The target is a protein with an NAD-dependent epimerase/dehydratase domain, from an unclassified member of the Flavobacteriaceae, and the sequence used here may be just one domain of it. Its binding site is built mostly from loops, with a few helical residues, and mixes charged, polar and nonpolar side chains. The binder is a nanobody of 115 residues.

Target sequence: MSIPTVIVRLGGLIGKDRNPIYHLQKKIIKNPNGKINFIHKDDAVNGISTLVTNKEVNGLFNLVSPDHPTRKSYYNYVSKKYNLKDPKFENGEKIVRIINGEKITRVTKFNYSVDNLLI

Starting nanobody: QVQLQESGGGLVQAGGSLRLSCAVSGITISGKDMYWYRQAPGKQRELVAIIDREDVIIYADSAKGRFTISRDNTKNTVYLQMDNLKPEDTAVYYCNATYRGRFYWGQGTQVTVSS

Residues are numbered sequentially along each chain, without an antibody numbering scheme. All structures and effects described here are computed, from an assessment of each predicted interface, and none is measured.

In the starting design, which is the first lead, the nanobody's CDR2 forms salt bridges from D52 to target K35 and from R53 to target D67, and rests against target V96 and I98. CDR3 covers target P66 and reaches target N111, Y112 and D115. Framework W105 hydrogen-bonds to target E102.

The first mutant combines Y35→S in CDR1 with I58→K in CDR2, and is predicted to weaken binding severely. In the lead, binder Y35 grazes target P66 and H68, while I58 lies against target K35 and V96. The mutant cannot be placed reliably on the target. Losing an aromatic ring may be costly, as may bringing a positive charge close to target K35, but the two effects cannot be separated.

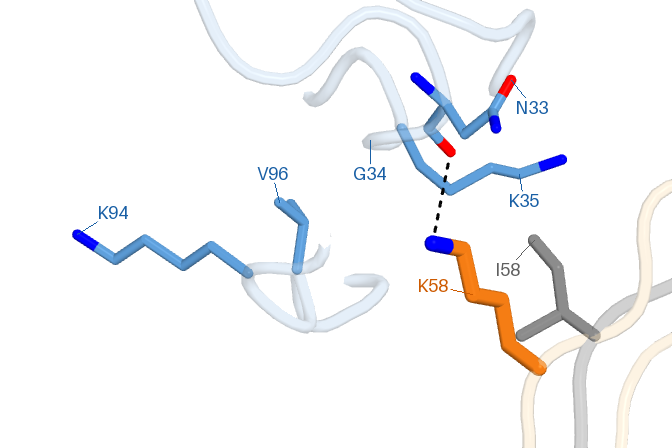
I58→K near target K35, K94 and V96, with the old side chain in gray, the new one in orange and target residues in blue. Each close-up shows one of several predicted models, with close polar atoms joined by dashes; the text counts only contacts that most of the models share.

E54→L, in CDR2, leaves predicted binding essentially unchanged. The glutamate hydrogen-bonds to target S73, whereas leucine only brushes S73 and L118. Binder R53 meanwhile gains a hydrogen bond to target N116. The bond to S73 appears dispensable, or else is offset by the new one, and the starting design remains the lead.

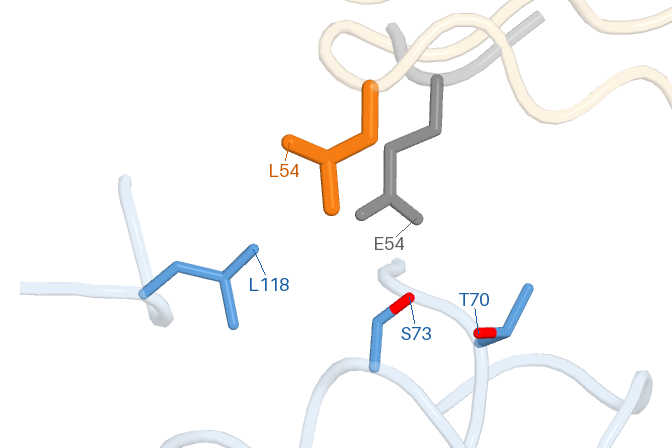
E54→L with target T70, S73 and L118.

Pairing D33→R in CDR1 with R102→K in CDR3 is predicted to weaken binding greatly. Binder D33 sits near the like charge of target D67, so reversing it looks attractive on paper. R102, however, hydrogen-bonds to target N111 and the backbone of target T105, using a guanidinium group that lysine cannot fully imitate. No dependable complex emerges, so it remains unknown whether relieving the repulsion would help by itself.

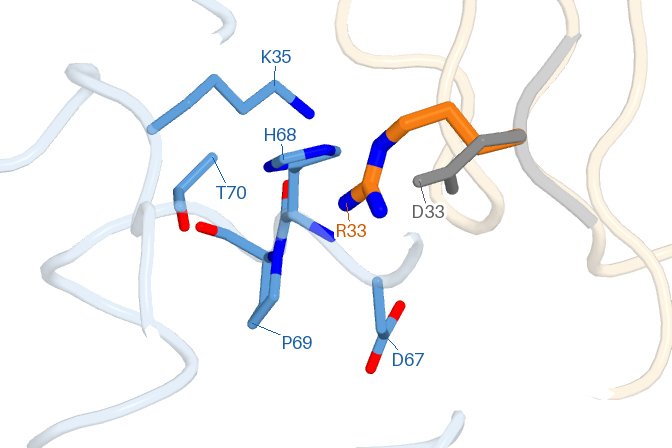
D33→R, laid onto the earlier design's pose, near target K35, D67 and H68.

I58→T in CDR2 together with R100→K in CDR3 is predicted to strengthen binding. Threonine keeps the contact with target V96, trades the one with K35 for K94, and hydrogen-bonds to K94 as well. Its branched shape and hydroxyl plausibly suit a patch that is partly nonpolar and partly charged. Binder K100 retains the backbone hydrogen bond that arginine makes to target D115. Nearby, binder G101 and R102 gain hydrogen bonds to the backbones of target Y112 and F110, respectively. Neither substitution can be credited alone, and both pass into the new lead.

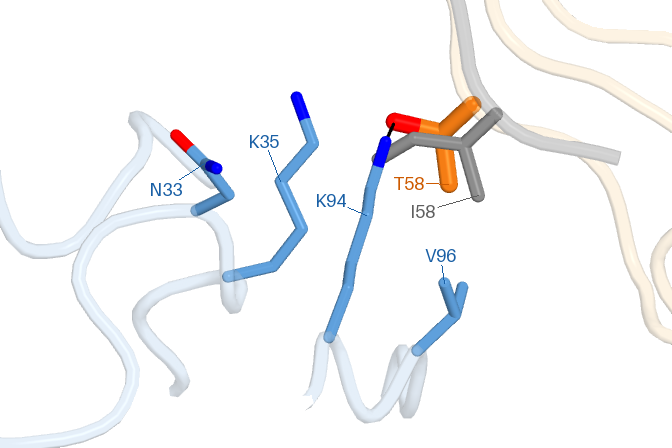
I58→T with target N33, K35, K94 and V96.

With I57→K in CDR2, predicted binding stays about level with the current lead. The backbone of I57 hydrogen-bonds to target K94, while the lysine has no persistent contact with the target. That bond evidently matters little, and the substitution is not kept.

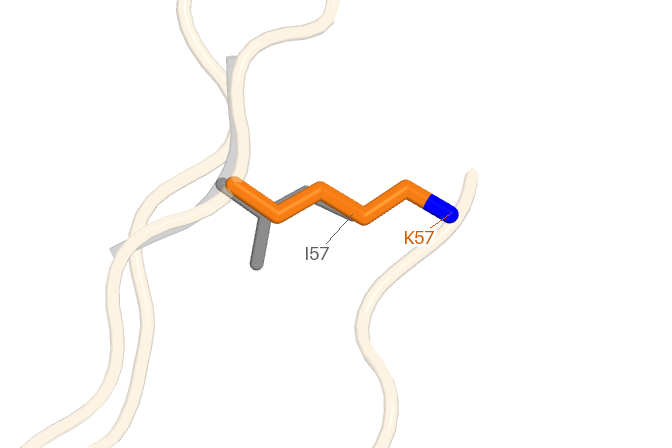
I57→K, with no target residue close enough to be drawn.

A large predicted weakening of binding follows Y35→D in CDR1 and G101→Y in CDR3. The lead's G101 lies close to the target, its backbone bonded to target Y112 and D115, and the mutant has no credible docked arrangement. A tyrosine may not fit where glycine does. Equally, aspartate replaces the ring that skims target P66 and H68 with a charge, which could be harmful in its own right.

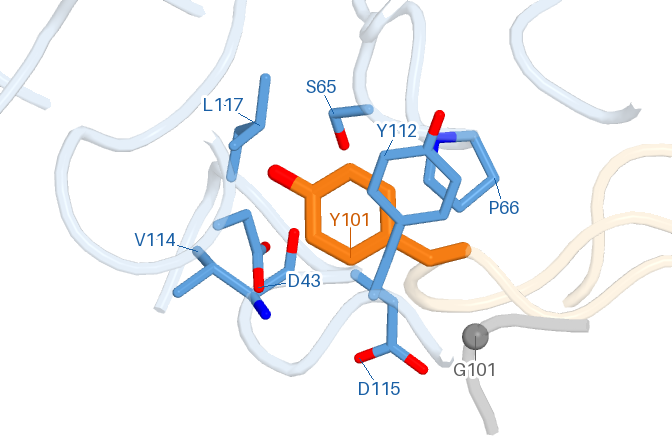
G101→Y, laid onto the earlier design's pose, near target P66, Y112 and D115.

The CDR2 pair I57→L and Y59→W makes no appreciable difference to predicted binding. Leucine, like lysine before it, loses the backbone bond to target K94. Binder Y59 makes only glancing contact with target V96, and tryptophan just skims K94 and V96. Both positions seem too peripheral for these changes of shape to count, so the lead stands.

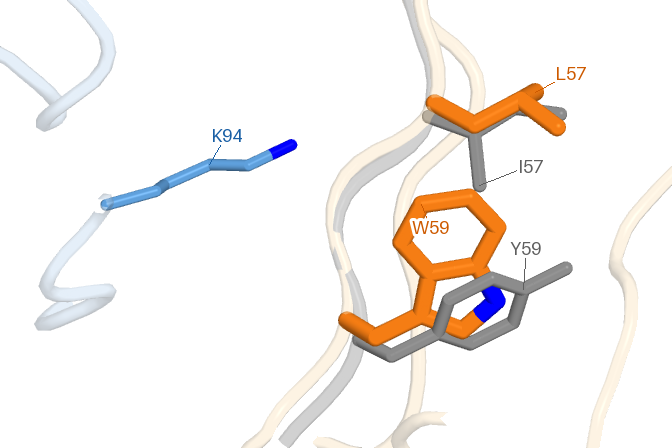
I57→L and Y59→W with target K94.

T98→Y, in CDR3, is also predicted to be roughly neutral. Tyrosine keeps threonine's contact with target P66 and extends to target D115, where it packs and forms a hydrogen bond. Binder L47 also comes to rest on target I98. However, binder K100 and G101 lose their backbone bonds to D115, and G101 loses its bond to target Y112. The larger side chain seems to exchange one set of interactions for another, and it is not adopted.

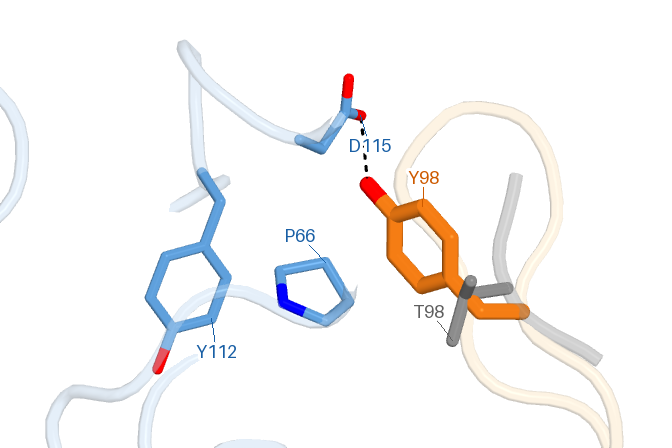
T98→Y with target P66, Y112 and D115.

F103→M, in CDR3, is predicted to weaken binding. The phenylalanine ring lies against four target residues, P66, G101, E102 and Y112, of which methionine retains only E102. The bonds from binder G101 and R102 to the backbones of target Y112 and F110 also disappear. Because this is a single substitution, it suggests that hydrophobicity is not enough here: a slim, flexible chain covers the surface less well than a broad ring.

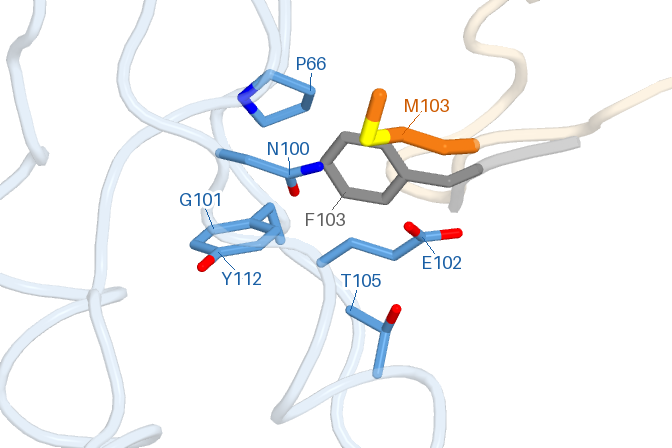
F103→M with target P66, G101, E102 and Y112.

When K100→N and F103→R are made together in CDR3, binding is predicted to weaken sharply. Asparagine preserves the backbone bond to target D115. Arginine hydrogen-bonds to target H68 and still touches E102, but gives up the ring's contacts with target P66, G101 and Y112. A new contact between binder I50 and target K35 does not rescue the mutant. Given the methionine result, loss of the ring is the likelier cause, although asparagine may contribute.

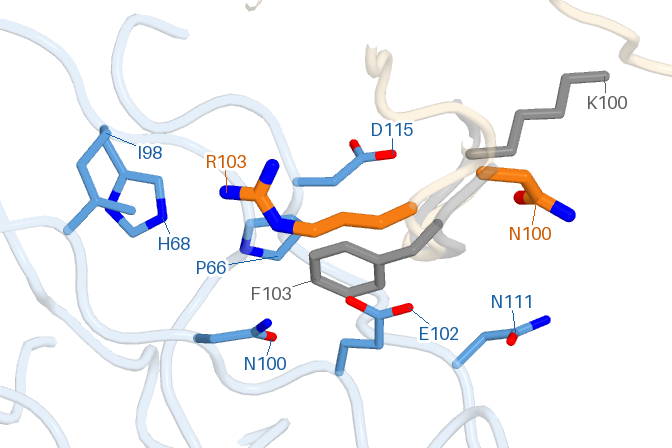
F103→R and K100→N near target P66, H68, E102 and D115.

The neighboring CDR3 substitutions R102→N and F103→V are likewise predicted to weaken binding drastically. In the current lead, R102 lies along target T105 and N111 and hydrogen-bonds to N111 and to the backbones of T105 and F110. The mutant finds no convincing position on the target. Asparagine is probably too short to span arginine's partners, and valine too small to replace the ring beside target P66.

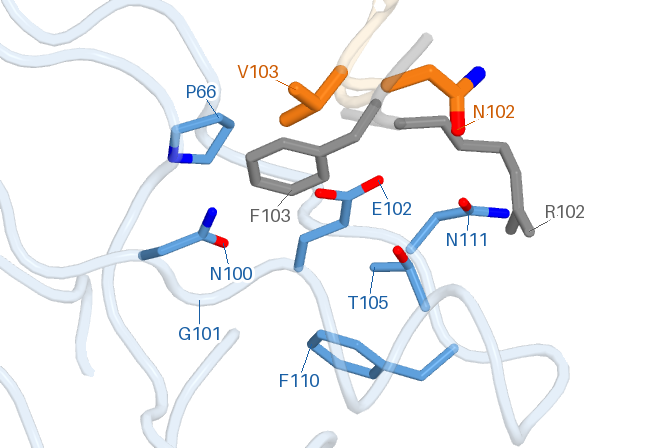
F103→V and R102→N near target P66, E102, T105 and N111.

Predicted binding holds steady with T58→N in CDR2. Asparagine stays against target V96 but leaves K94, hydrogen-bonding instead to the backbone of target N33. Binder Y35, I50 and V56 gain contacts with target I98, K35 and T70, respectively, while CDR3 loses bonds to the backbones of target T105, F110 and Y112. Position 58 appears to accept either small polar residue, and the lead keeps threonine.

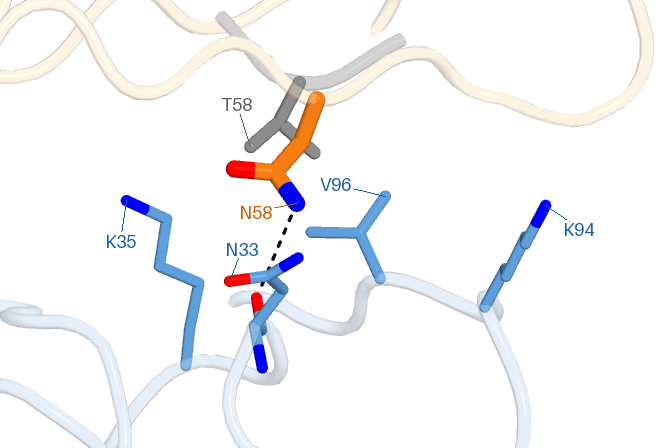
T58→N with target N33, K35, K94 and V96.

F103→W, in CDR3, is predicted to strengthen binding. Tryptophan meets the same target residues as phenylalanine, namely P66, G101, E102 and Y112, and its larger ring system presumably covers them more fully. The bonds to the backbones of target Y112 and F110 are lost, just as with methionine, so their loss alone is unlikely to explain that earlier weakening. Tryptophan joins T58 and K100 in the new lead.

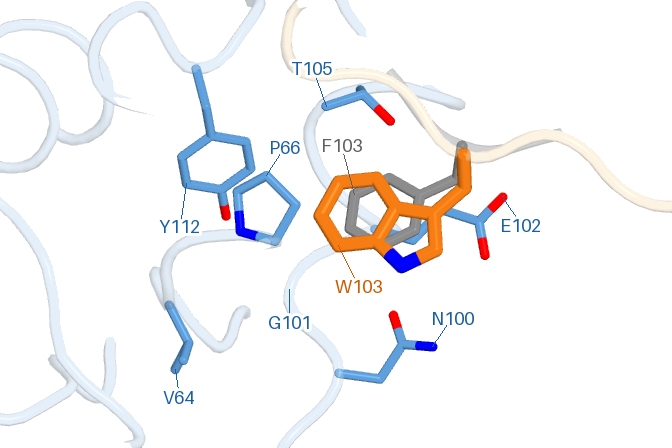
F103→W with target P66, G101, E102 and Y112.

Introducing T98→V and K100→F into CDR3 is predicted to weaken binding. Valine rests on target P66 as threonine does, but phenylalanine makes only faint contact with target D115, and the backbone bond from position 100 is gone. An aromatic ring may suit this acidic neighborhood less well than lysine. The lost bond is not a sufficient explanation, since the T98→Y mutant tolerates its absence, and valine's missing hydroxyl may also matter.

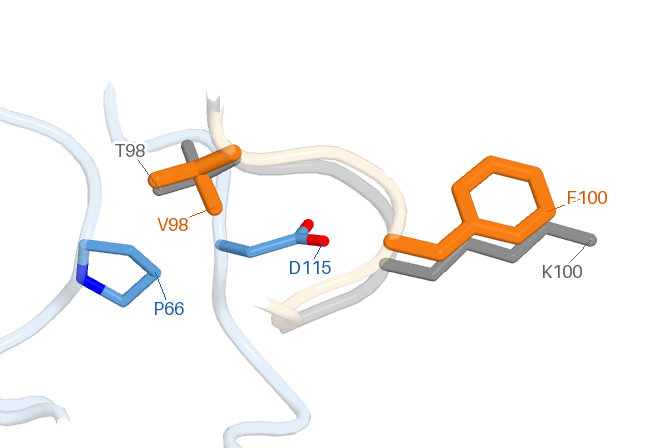
T98→V and K100→F with target P66 and D115.

D55→N and V56→Y, both in CDR2, produce little change in predicted binding. Position 55 has no lasting target contact with either residue. Binder V56 scarcely reaches target T70, whereas tyrosine lies against target N33 and T70 and hydrogen-bonds to N33 and K94. Binder R102 also gains contact with target T105. The contacts do not explain why these additions bring no benefit, and the current lead is retained.

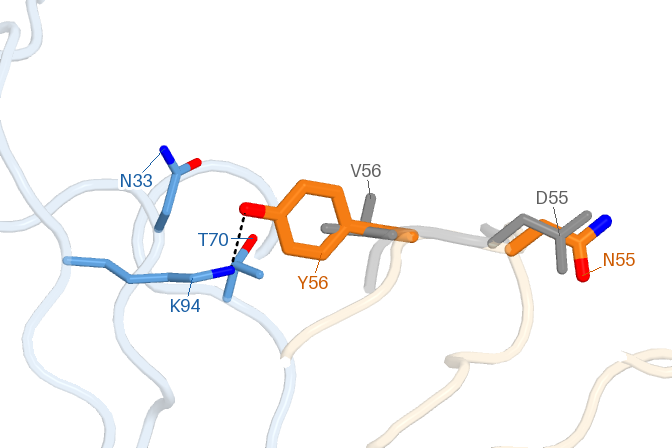
V56→Y and D55→N with target N33, T70 and K94.

For R53→G in CDR2 with G101→V in CDR3, the prediction is much weaker binding. The lead's R53 forms a salt bridge with target D67 and a hydrogen bond with target N116, neither of which a glycine can reproduce. Valine adds a branched side chain where the binder's backbone approaches target D115. Either change could account for the lack of a well-defined complex.

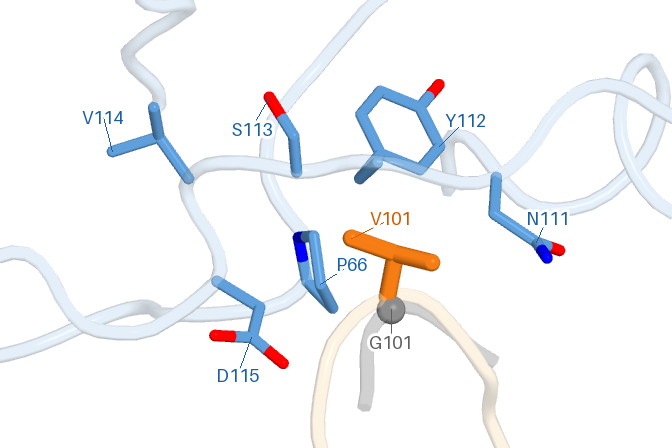
G101→V, laid onto the earlier design's pose, near target P66, Y112 and D115.

Y35→A in CDR1 combined with R102→Y in CDR3 is predicted to weaken binding by a wide margin. Alanine loses the light contacts with target P66 and H68. Tyrosine still lies against target N111 but makes neither of arginine's hydrogen bonds, to N111 and the T105 backbone. Binder K100 also loses its bond to target D115, though V56 gains contact with target T70. Arginine's lost bonds are a plausible cause, yet every mutant lacking Y35 also fares badly, so that ring may support the binder's loops more than its few contacts suggest.

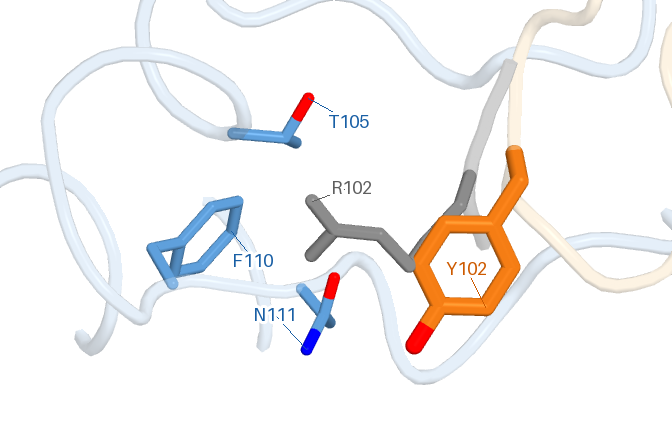
R102→Y with target T105, F110 and N111.

The best design overall carries I58→T, R100→K and F103→W. It has a confidently modelled interface and is predicted to bind more strongly than the starting nanobody.

Final sequence: QVQLQESGGGLVQAGGSLRLSCAVSGITISGKDMYWYRQAPGKQRELVAIIDREDVITYADSAKGRFTISRDNTKNTVYLQMDNLKPEDTAVYYCNATYKGRWYWGQGTQVTVSS

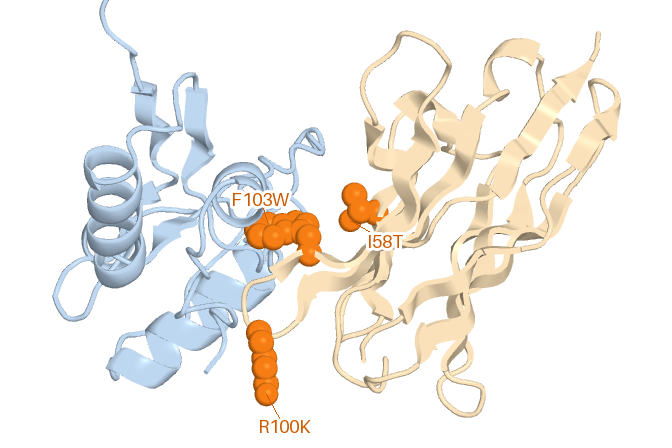
The final complex, with the target in pale blue, the binder in pale orange and the side chains that differ from the start as orange spheres.

The predictions favor, most clearly, a broad aromatic side chain at binder position 103, covering target P66, G101, E102 and Y112. Tryptophan does better than phenylalanine, and methionine does worse. The surrounding CDR3 residues are best kept as they are in the final design: lysine at 100 and glycine at 101, with their backbones bonded to target D115, and arginine at 102, reaching target T105 and N111. In CDR2, the favored arrangement has a small polar residue at 58, against target V96, and retains the salt bridges from D52 and R53 to target K35 and D67. D52 is untested, as are the contacts of binder I50 with target I98 and of W105 with target E102.

The predictions argue against giving up the ring at 103, enlarging binder G101, or replacing binder Y35, R53 or R102, although the evidence for all but the first comes only from paired substitutions. Binder positions 54 to 57 and 59 tolerate the changes tried without reward, and additional hydrogen bonds do not by themselves bring stronger predicted binding.